An arginine juts from a helix of the target, a DUF2849 domain-containing protein from Alphaproteobacteria. It shares the site with a second arginine, an isoleucine, and loops bearing leucines and aspartates. The binder is a helical minibinder of 91 residues. All structures and outcomes here are computed, not measured.

Target sequence: MPAKSVTANRLSDGTVVYLTPGGGWSEYVREADWREDKEEQQALLERGEADVARSIVLDAYLIDVAIGEDGTPWPTRNREVIRSLGPTTRLDLGKQAELEG

Starting binder: SMIEIFTKIFIKILQKIVYYAESLEDAIDYTEESKNLLEKLYKKIKDEMSDEEKKISKEMINFFKEKLEKFKKEGSLKPIEVMKKVYDELQ

Predicted structure:
């Protein structure tokens, strides 16, 4: 059963964010809450959708993640990897650039 | 202001399309997502906008609608050149 996390865009500035275990949103996918159980995944999505209704975020949806040995989630699909880190053709853009600075 | 939020998001999604799309499929997907995202934002904030701000916001949404159709019709990344010029002008 693939693990899934919830992503959205912050309403105030459009930043890509991920729903965290604490109930807030983080710009870093490695801080995302994740669930392997289908019912828990739906509950996670509903938490994100509640924040869409509160106008905290826009466009909440589930993404597939792989869980590393340290317990951190990483997106498995290329479009979600790029969304979380930045383009592979421009390493000076996106979250990935923060690690090089 | 609401138009400032809208414009800030417009600029961010332009950057995403111009620099993050690595294929025509990416360009189409990101442009459609961007159009849908701005439409959802517009619905949430339009009642706090003036008629002129609404007009400008709709023009931004229509920009992505037009580019989406061009990507599909032309089957190439050529429309990204125009999007990049617009992004550069807004910096």
């Amino acid at each position: 059963m693939p693990a899934k996390s919830v992503t959205a865009n912050r309403l105030s500035d459009g930043t890509v964010v991920y729903l965290t275990p604490g109930g807030g949103w983080s710009e870093y996918v490695r801080e995302a809450d994740w669930r392997e159980d289908k019912e828990e995944q739906q509950a996670l999505l509903e938490r994100g959708e509640a924040d869409v209704a509160r106008s905290i975020v826009l466009d909440a949806y589930l993404i597939d993640v792989a869980i590393g040995e340290d317990g951190t989630p990483w997106p498995t699909r290329n479009r979600e990897v790029i969304r979380s880190l930045g383009p592979t053709t421009r390493l000076d853009l996106g979250k990935q650039a923060e690690l090089e600075g | 202001s609401m138009i400032e939020i809208f414009t800030k998001i417009f600029i961010k999604i332009l950057q995403k399309i111009v620099y993050y799309a690595e294929s025509l499929e990416d360009a189409i997907d990101y442009t459609e997502e961007s159009k849908n995202l701005l439409e959802k934002l517009y619905k949430k904030i339009k009642d706090e906008m003036s008629d002129e701000e609404k007009k400008i916001s709709k023009e931004m949404i229509n920009f992505f609608k037009e580019k989406l159709e061009k990507f599909k019709k032309e089957g190439s990344l050529k429309p990204i050149e125009v999007m990049k010029k617009v992004y550069d002008e807004l910096q």

Each mutant is made from the best design so far and compared with it. Changes are always in the binder, and carry forward only where stated.

Q: Binder D29, on helix 2, forms a salt bridge with target R79. Is D29S worth pursuing?

A: No, it is predicted to bind worse. No reliable bound structure emerges, but serine is uncharged, so losing the salt bridge is the likely cost.

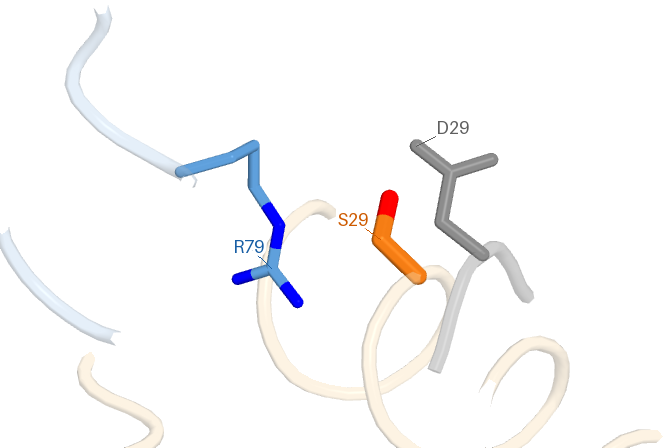
D29S beside target R79, with the old side chain gray, the new one orange and target residues blue. Only one of the repeated predictions is pictured each time, with dashes for its possible hydrogen bonds; the text goes by what most predictions agree on, which may be fewer bonds.

Q: Binder K44, on helix 2, hydrogen-bonds to target S55 and the V52 backbone, and rests against L58. Does K44M sacrifice binding strength?

A: Yes, predicted strength falls, and the binder's placement is uncertain. Methionine keeps a long chain but lacks the amino group that makes those bonds, which may explain the loss.

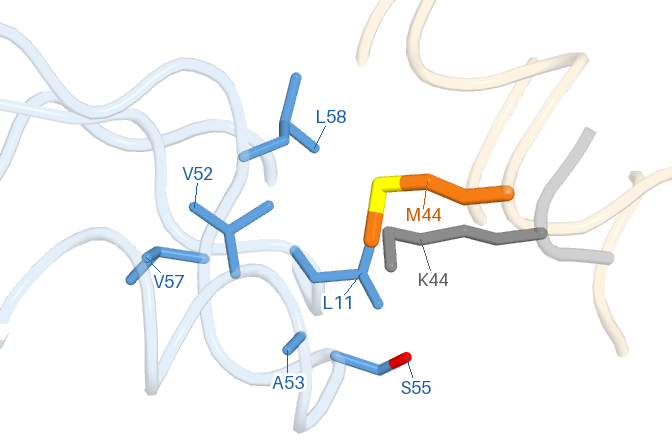
K44M near target V52, S55 and L58.

Q: Binder Y20, on helix 1, lies against target I82, G86, P87 and L93, while binder K44 bonds to target V52 and S55. Is Y20K with K44T better, worse or the same?

A: Worse in the prediction, with no dependable structure. Losing the ring or shortening residue 44 could each be responsible.

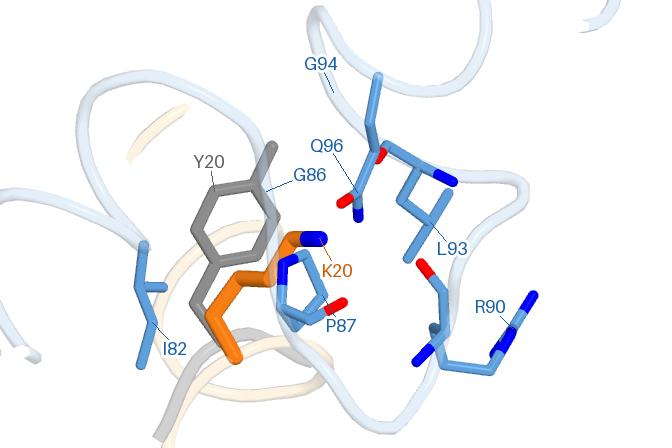
Y20K laid onto the earlier pose, near target I82, G86, P87 and L93.

Q: Binder N36, on helix 2, has no lasting contact with the target. Is N36D predicted to be the better binder?

A: No, it is predicted to be worse, and cannot be placed reliably. The change adds a negative charge, but the contacts do not explain the result.

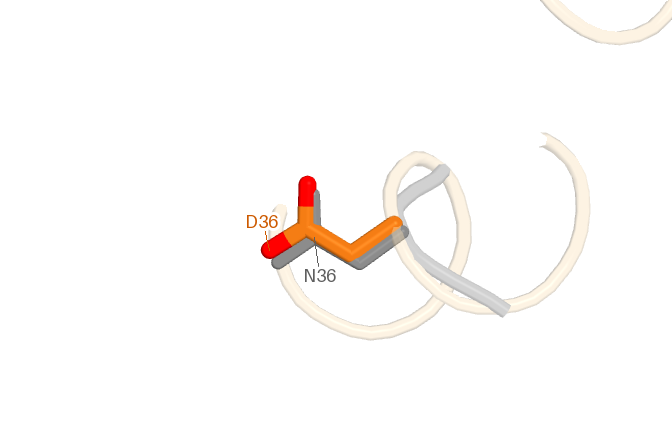
N36D, with no target residue close enough to draw.

Q: Binder K8, on helix 1, leans on target D13. Might K8H be expected to bind more poorly?

A: Yes, poorer binding is expected. The complex is unresolved, but histidine, shorter and mostly neutral, is plausibly a poorer neighbour for aspartate.

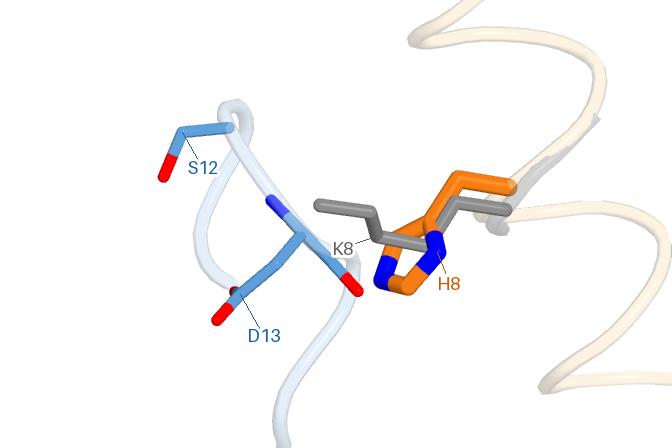
K8H beside target S12 and D13.

Q: Binder Y20 covers the patch around target I82, and binder L37, on helix 2, touches target N9 and L58. Would Y20L with L37N likely compromise the binder's hold?

A: Yes, a weaker hold is predicted, with no clear bound arrangement. One change removes a ring and the other makes a greasy contact polar; either could matter.

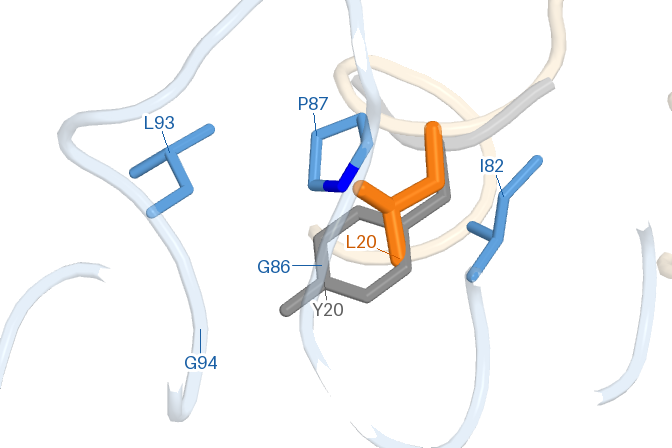
Y20L laid onto the earlier pose, near target I82, G86, P87 and L93.

Q: Binder I5, on helix 1, grazes target L11 and S12, while binder L37 meets target N9 and L58. Is I5P with L37N worth pursuing?

A: No, modelled binding is worse and the geometry uncertain. Proline may disturb the helix, and asparagine may weaken nonpolar contact, but their effects cannot be separated.

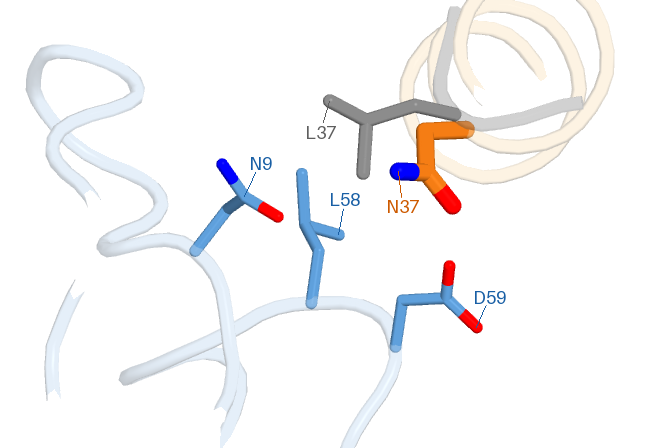
L37N laid onto the earlier pose, near target N9, L58 and D59.

Q: Binder E22, in a loop, hydrogen-bonds to the side chain and backbone of target T88 and touches T89. Does E22Q sacrifice binding strength?

A: No, predicted strength improves, and this becomes the best design so far. Q22 itself holds no steady contact, but the binder shifts. Its K16 escapes the like charge of target R83 and bonds to the L85 backbone. Binder Y20 gains target L85 and binder D26 gains target I82, though binder Y19 leaves target L93. The benefit probably comes from this repositioning.

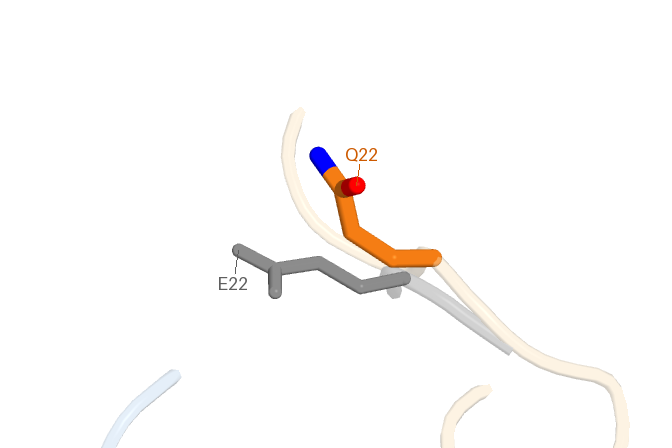
E22Q, with the old binder laid onto the new pose and no target residue close enough to draw.

Q: Binder K16, on helix 1, now touches target I82 and bonds to the backbone of R83 and L85. Is K16R better, worse or the same?

A: Worse, by prediction, and without a trustworthy structure. The charge is unchanged, so perhaps the bulkier tip fits poorly in this particular arrangement.

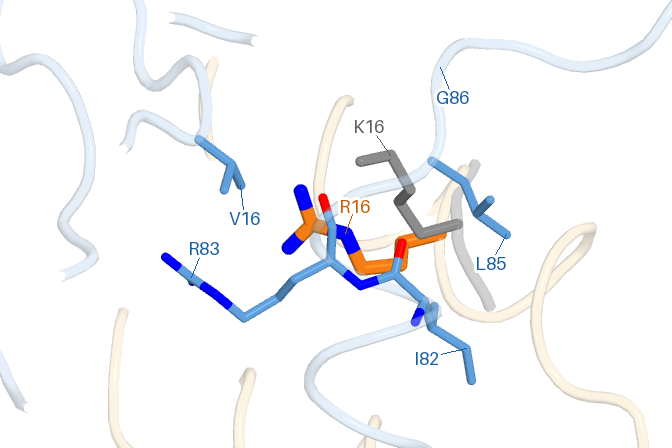
K16R laid onto the earlier pose, near target I82, R83 and L85.

Q: Binder I9, on helix 1, touches target G14, while binder K16 bonds to the target backbone at R83 and L85. Is I9F with K16R predicted to be the better binder?

A: Yes, predicted far better, and both changes carry forward. The binder shifts again, with F9 spreading across target L11, G14 and L58, and binder R16 near the like charge of target R83. Since K16R alone is worse, I9F makes the difference here, probably because its ring reaches both leucines.

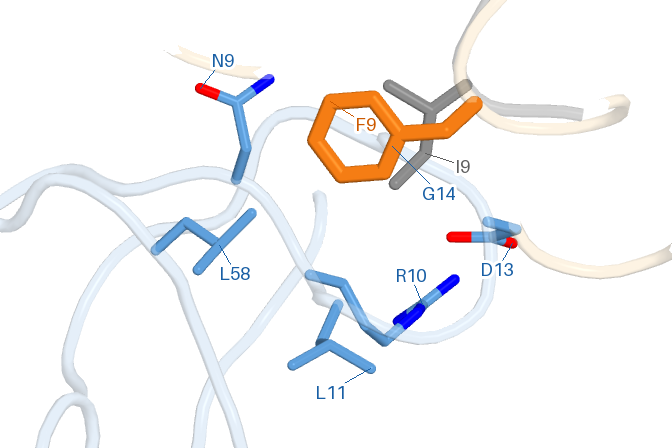
I9F near target L11, G14 and L58, with the old binder laid onto the new pose.

Q: Binder L41, on helix 2, also nestles against target L11 and L58. Might L41V be expected to bind more poorly?

A: Yes, far poorer binding is expected. Valine still touches both leucines, so the contacts do not explain so large a drop. The shorter side chain may fill the space less snugly, and it suits a helix less well.

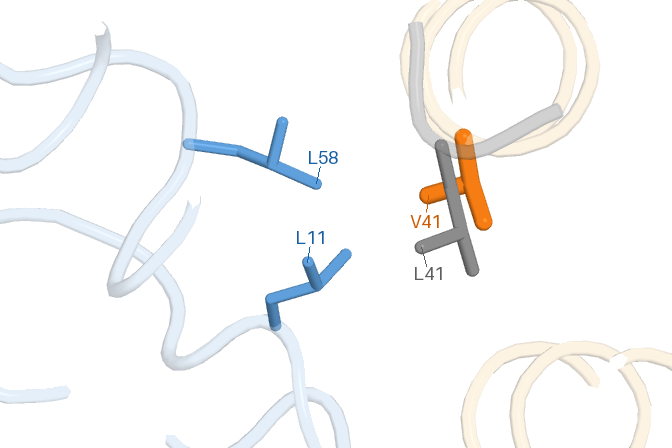
L41V beside target L11 and L58.

Q: Binder Y20 now covers target I82, G86 and P87, while binder K67, on helix 3, has no stable target partner. Would Y20H with K67L likely compromise the hold?

A: Yes, the computed hold weakens. H20 keeps target I82 and G86 but loses P87, and binder L67 finds no steady partner. Binder Q22 also loses a bond to target T88 that it makes in the best design so far. The smaller ring is a plausible cause, though it is not tested alone.

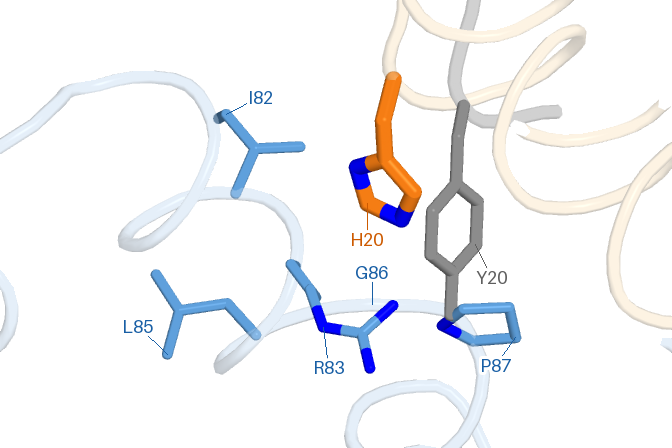
Y20H near target I82, G86 and P87.

Q: Binder L37 now sits against target N9 and D59. Is L37K worth pursuing?

A: No, predicted binding is far worse, and no convincing complex forms. Lysine might have paired with target D59, but this position seems to need a nonpolar side chain, consistent with both L37N mutants.

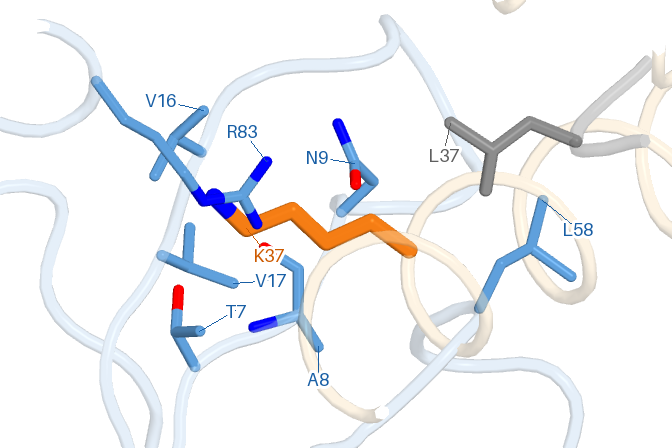
L37K laid onto the earlier pose, near target N9, L58 and R83.

Q: Binder L41 contacts target L11 and L58, and binder K44 bonds to target V52 and S55. Does L41S with K44T sacrifice binding strength?

A: Yes, the predicted loss is large. S41 only brushes the leucines, T44 trades the hydrogen bonds for contact with target L11, and binder D29 loses its salt bridge to target R79. Both shortened side chains probably contribute, since other single changes at each position also fare worse.

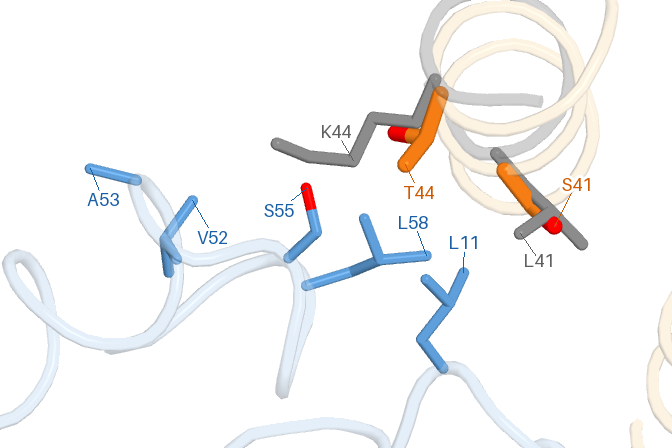
L41S and K44T near target L11, V52, S55 and L58.

Q: Binder F9 spans target L11, G14 and L58, and binder Y20 spans target I82, G86 and P87. Is F9Q with Y20F better, worse or the same?

A: Far worse in the prediction. F20 keeps the same partners, while Q9 bonds to the backbone of target R10 and L11 and retains G14, but no longer lies against the leucines. That suggests hydrogen bonds cannot replace the ring at position 9, although Y20F may share the blame.

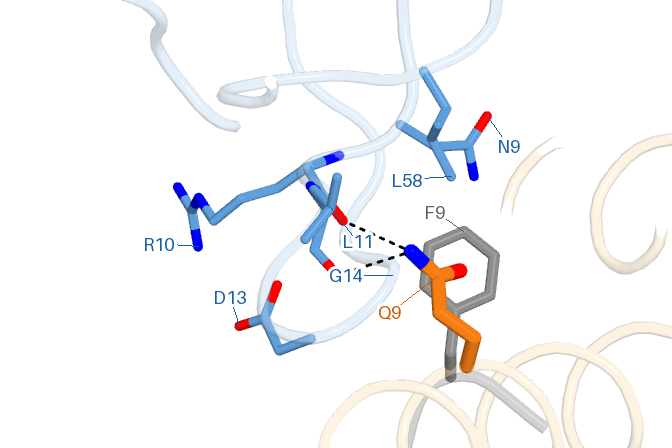
F9Q near target R10, L11, G14 and L58.

Q: The ring of binder Y20 rests on target I82, G86 and P87. Is Y20R predicted to be the better binder?

A: No, predicted worse. R20 touches target I82 and L85 but leaves G86 and P87. Binder Y30 gains target I82, while binder Q22 loses its bond to target T88. A broad ring probably covers the glycine and proline better than a flexible, charged chain.

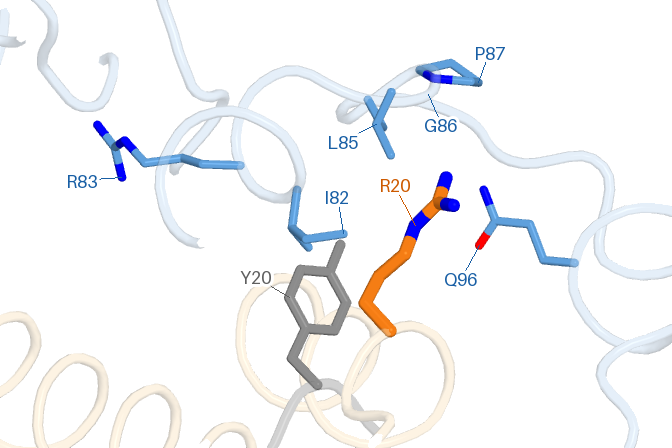
Y20R near target I82, L85, G86 and P87.

Q: Binder E33, on helix 2, forms a salt bridge with target R79. Might E33Y be expected to bind more poorly?

A: No, far better binding is expected, and the change is kept. Y33 lies against target R79 and R83 and hydrogen-bonds to N9 and R83. Binder R16 gains target I82 and sheds its like-charge encounter with R83, though binder Y20 loses target P87. Tyrosine likely wins by offering the arginines a broad face and a hydroxyl, while binder D29 still supplies a negative charge.

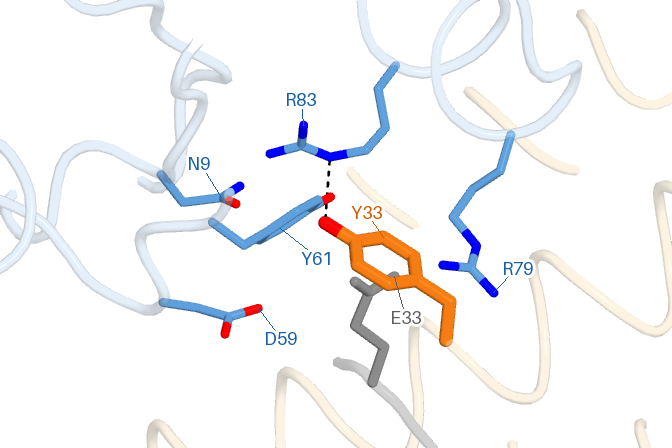
E33Y near target N9, R79 and R83.

The best design overall carries I9F, K16R, E22Q and E33Y, and is predicted to bind far better than the start.

Final binder: SMIEIFTKFFIKILQRIVYYAQSLEDAIDYTEYSKNLLEKLYKKIKDEMSDEEKKISKEMINFFKEKLEKFKKEGSLKPIEVMKKVYDELQ

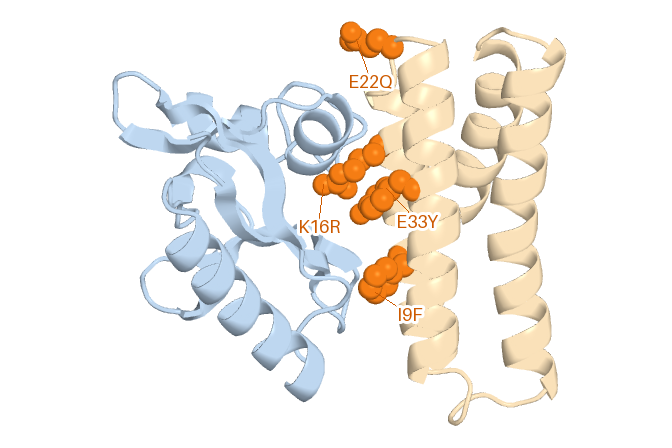
The final complex, with the target pale blue, the binder pale orange and side chains that differ from the start as orange spheres.

The predictions favor a binder with large nonpolar side chains facing target L11 and L58: phenylalanine at 9 and leucine at 41, with another leucine nearby at 37. They favor tyrosine at 33 against target R79 and R83, and tyrosine at 20 over target I82 and G86. Around these, they prefer aspartate at 29 for target R79, lysine at 8 beside target D13, and lysine at 44 to reach target V52 and S55. Glutamine is preferred to glutamate at 22, while arginine at 16 appears in an improved design only alongside F9.

The changes to avoid in the binder, by these predictions, are shrinking residue 41, making 9 or 37 polar, putting a charge at 20 or an aspartate at 36, and removing the amino group at 44.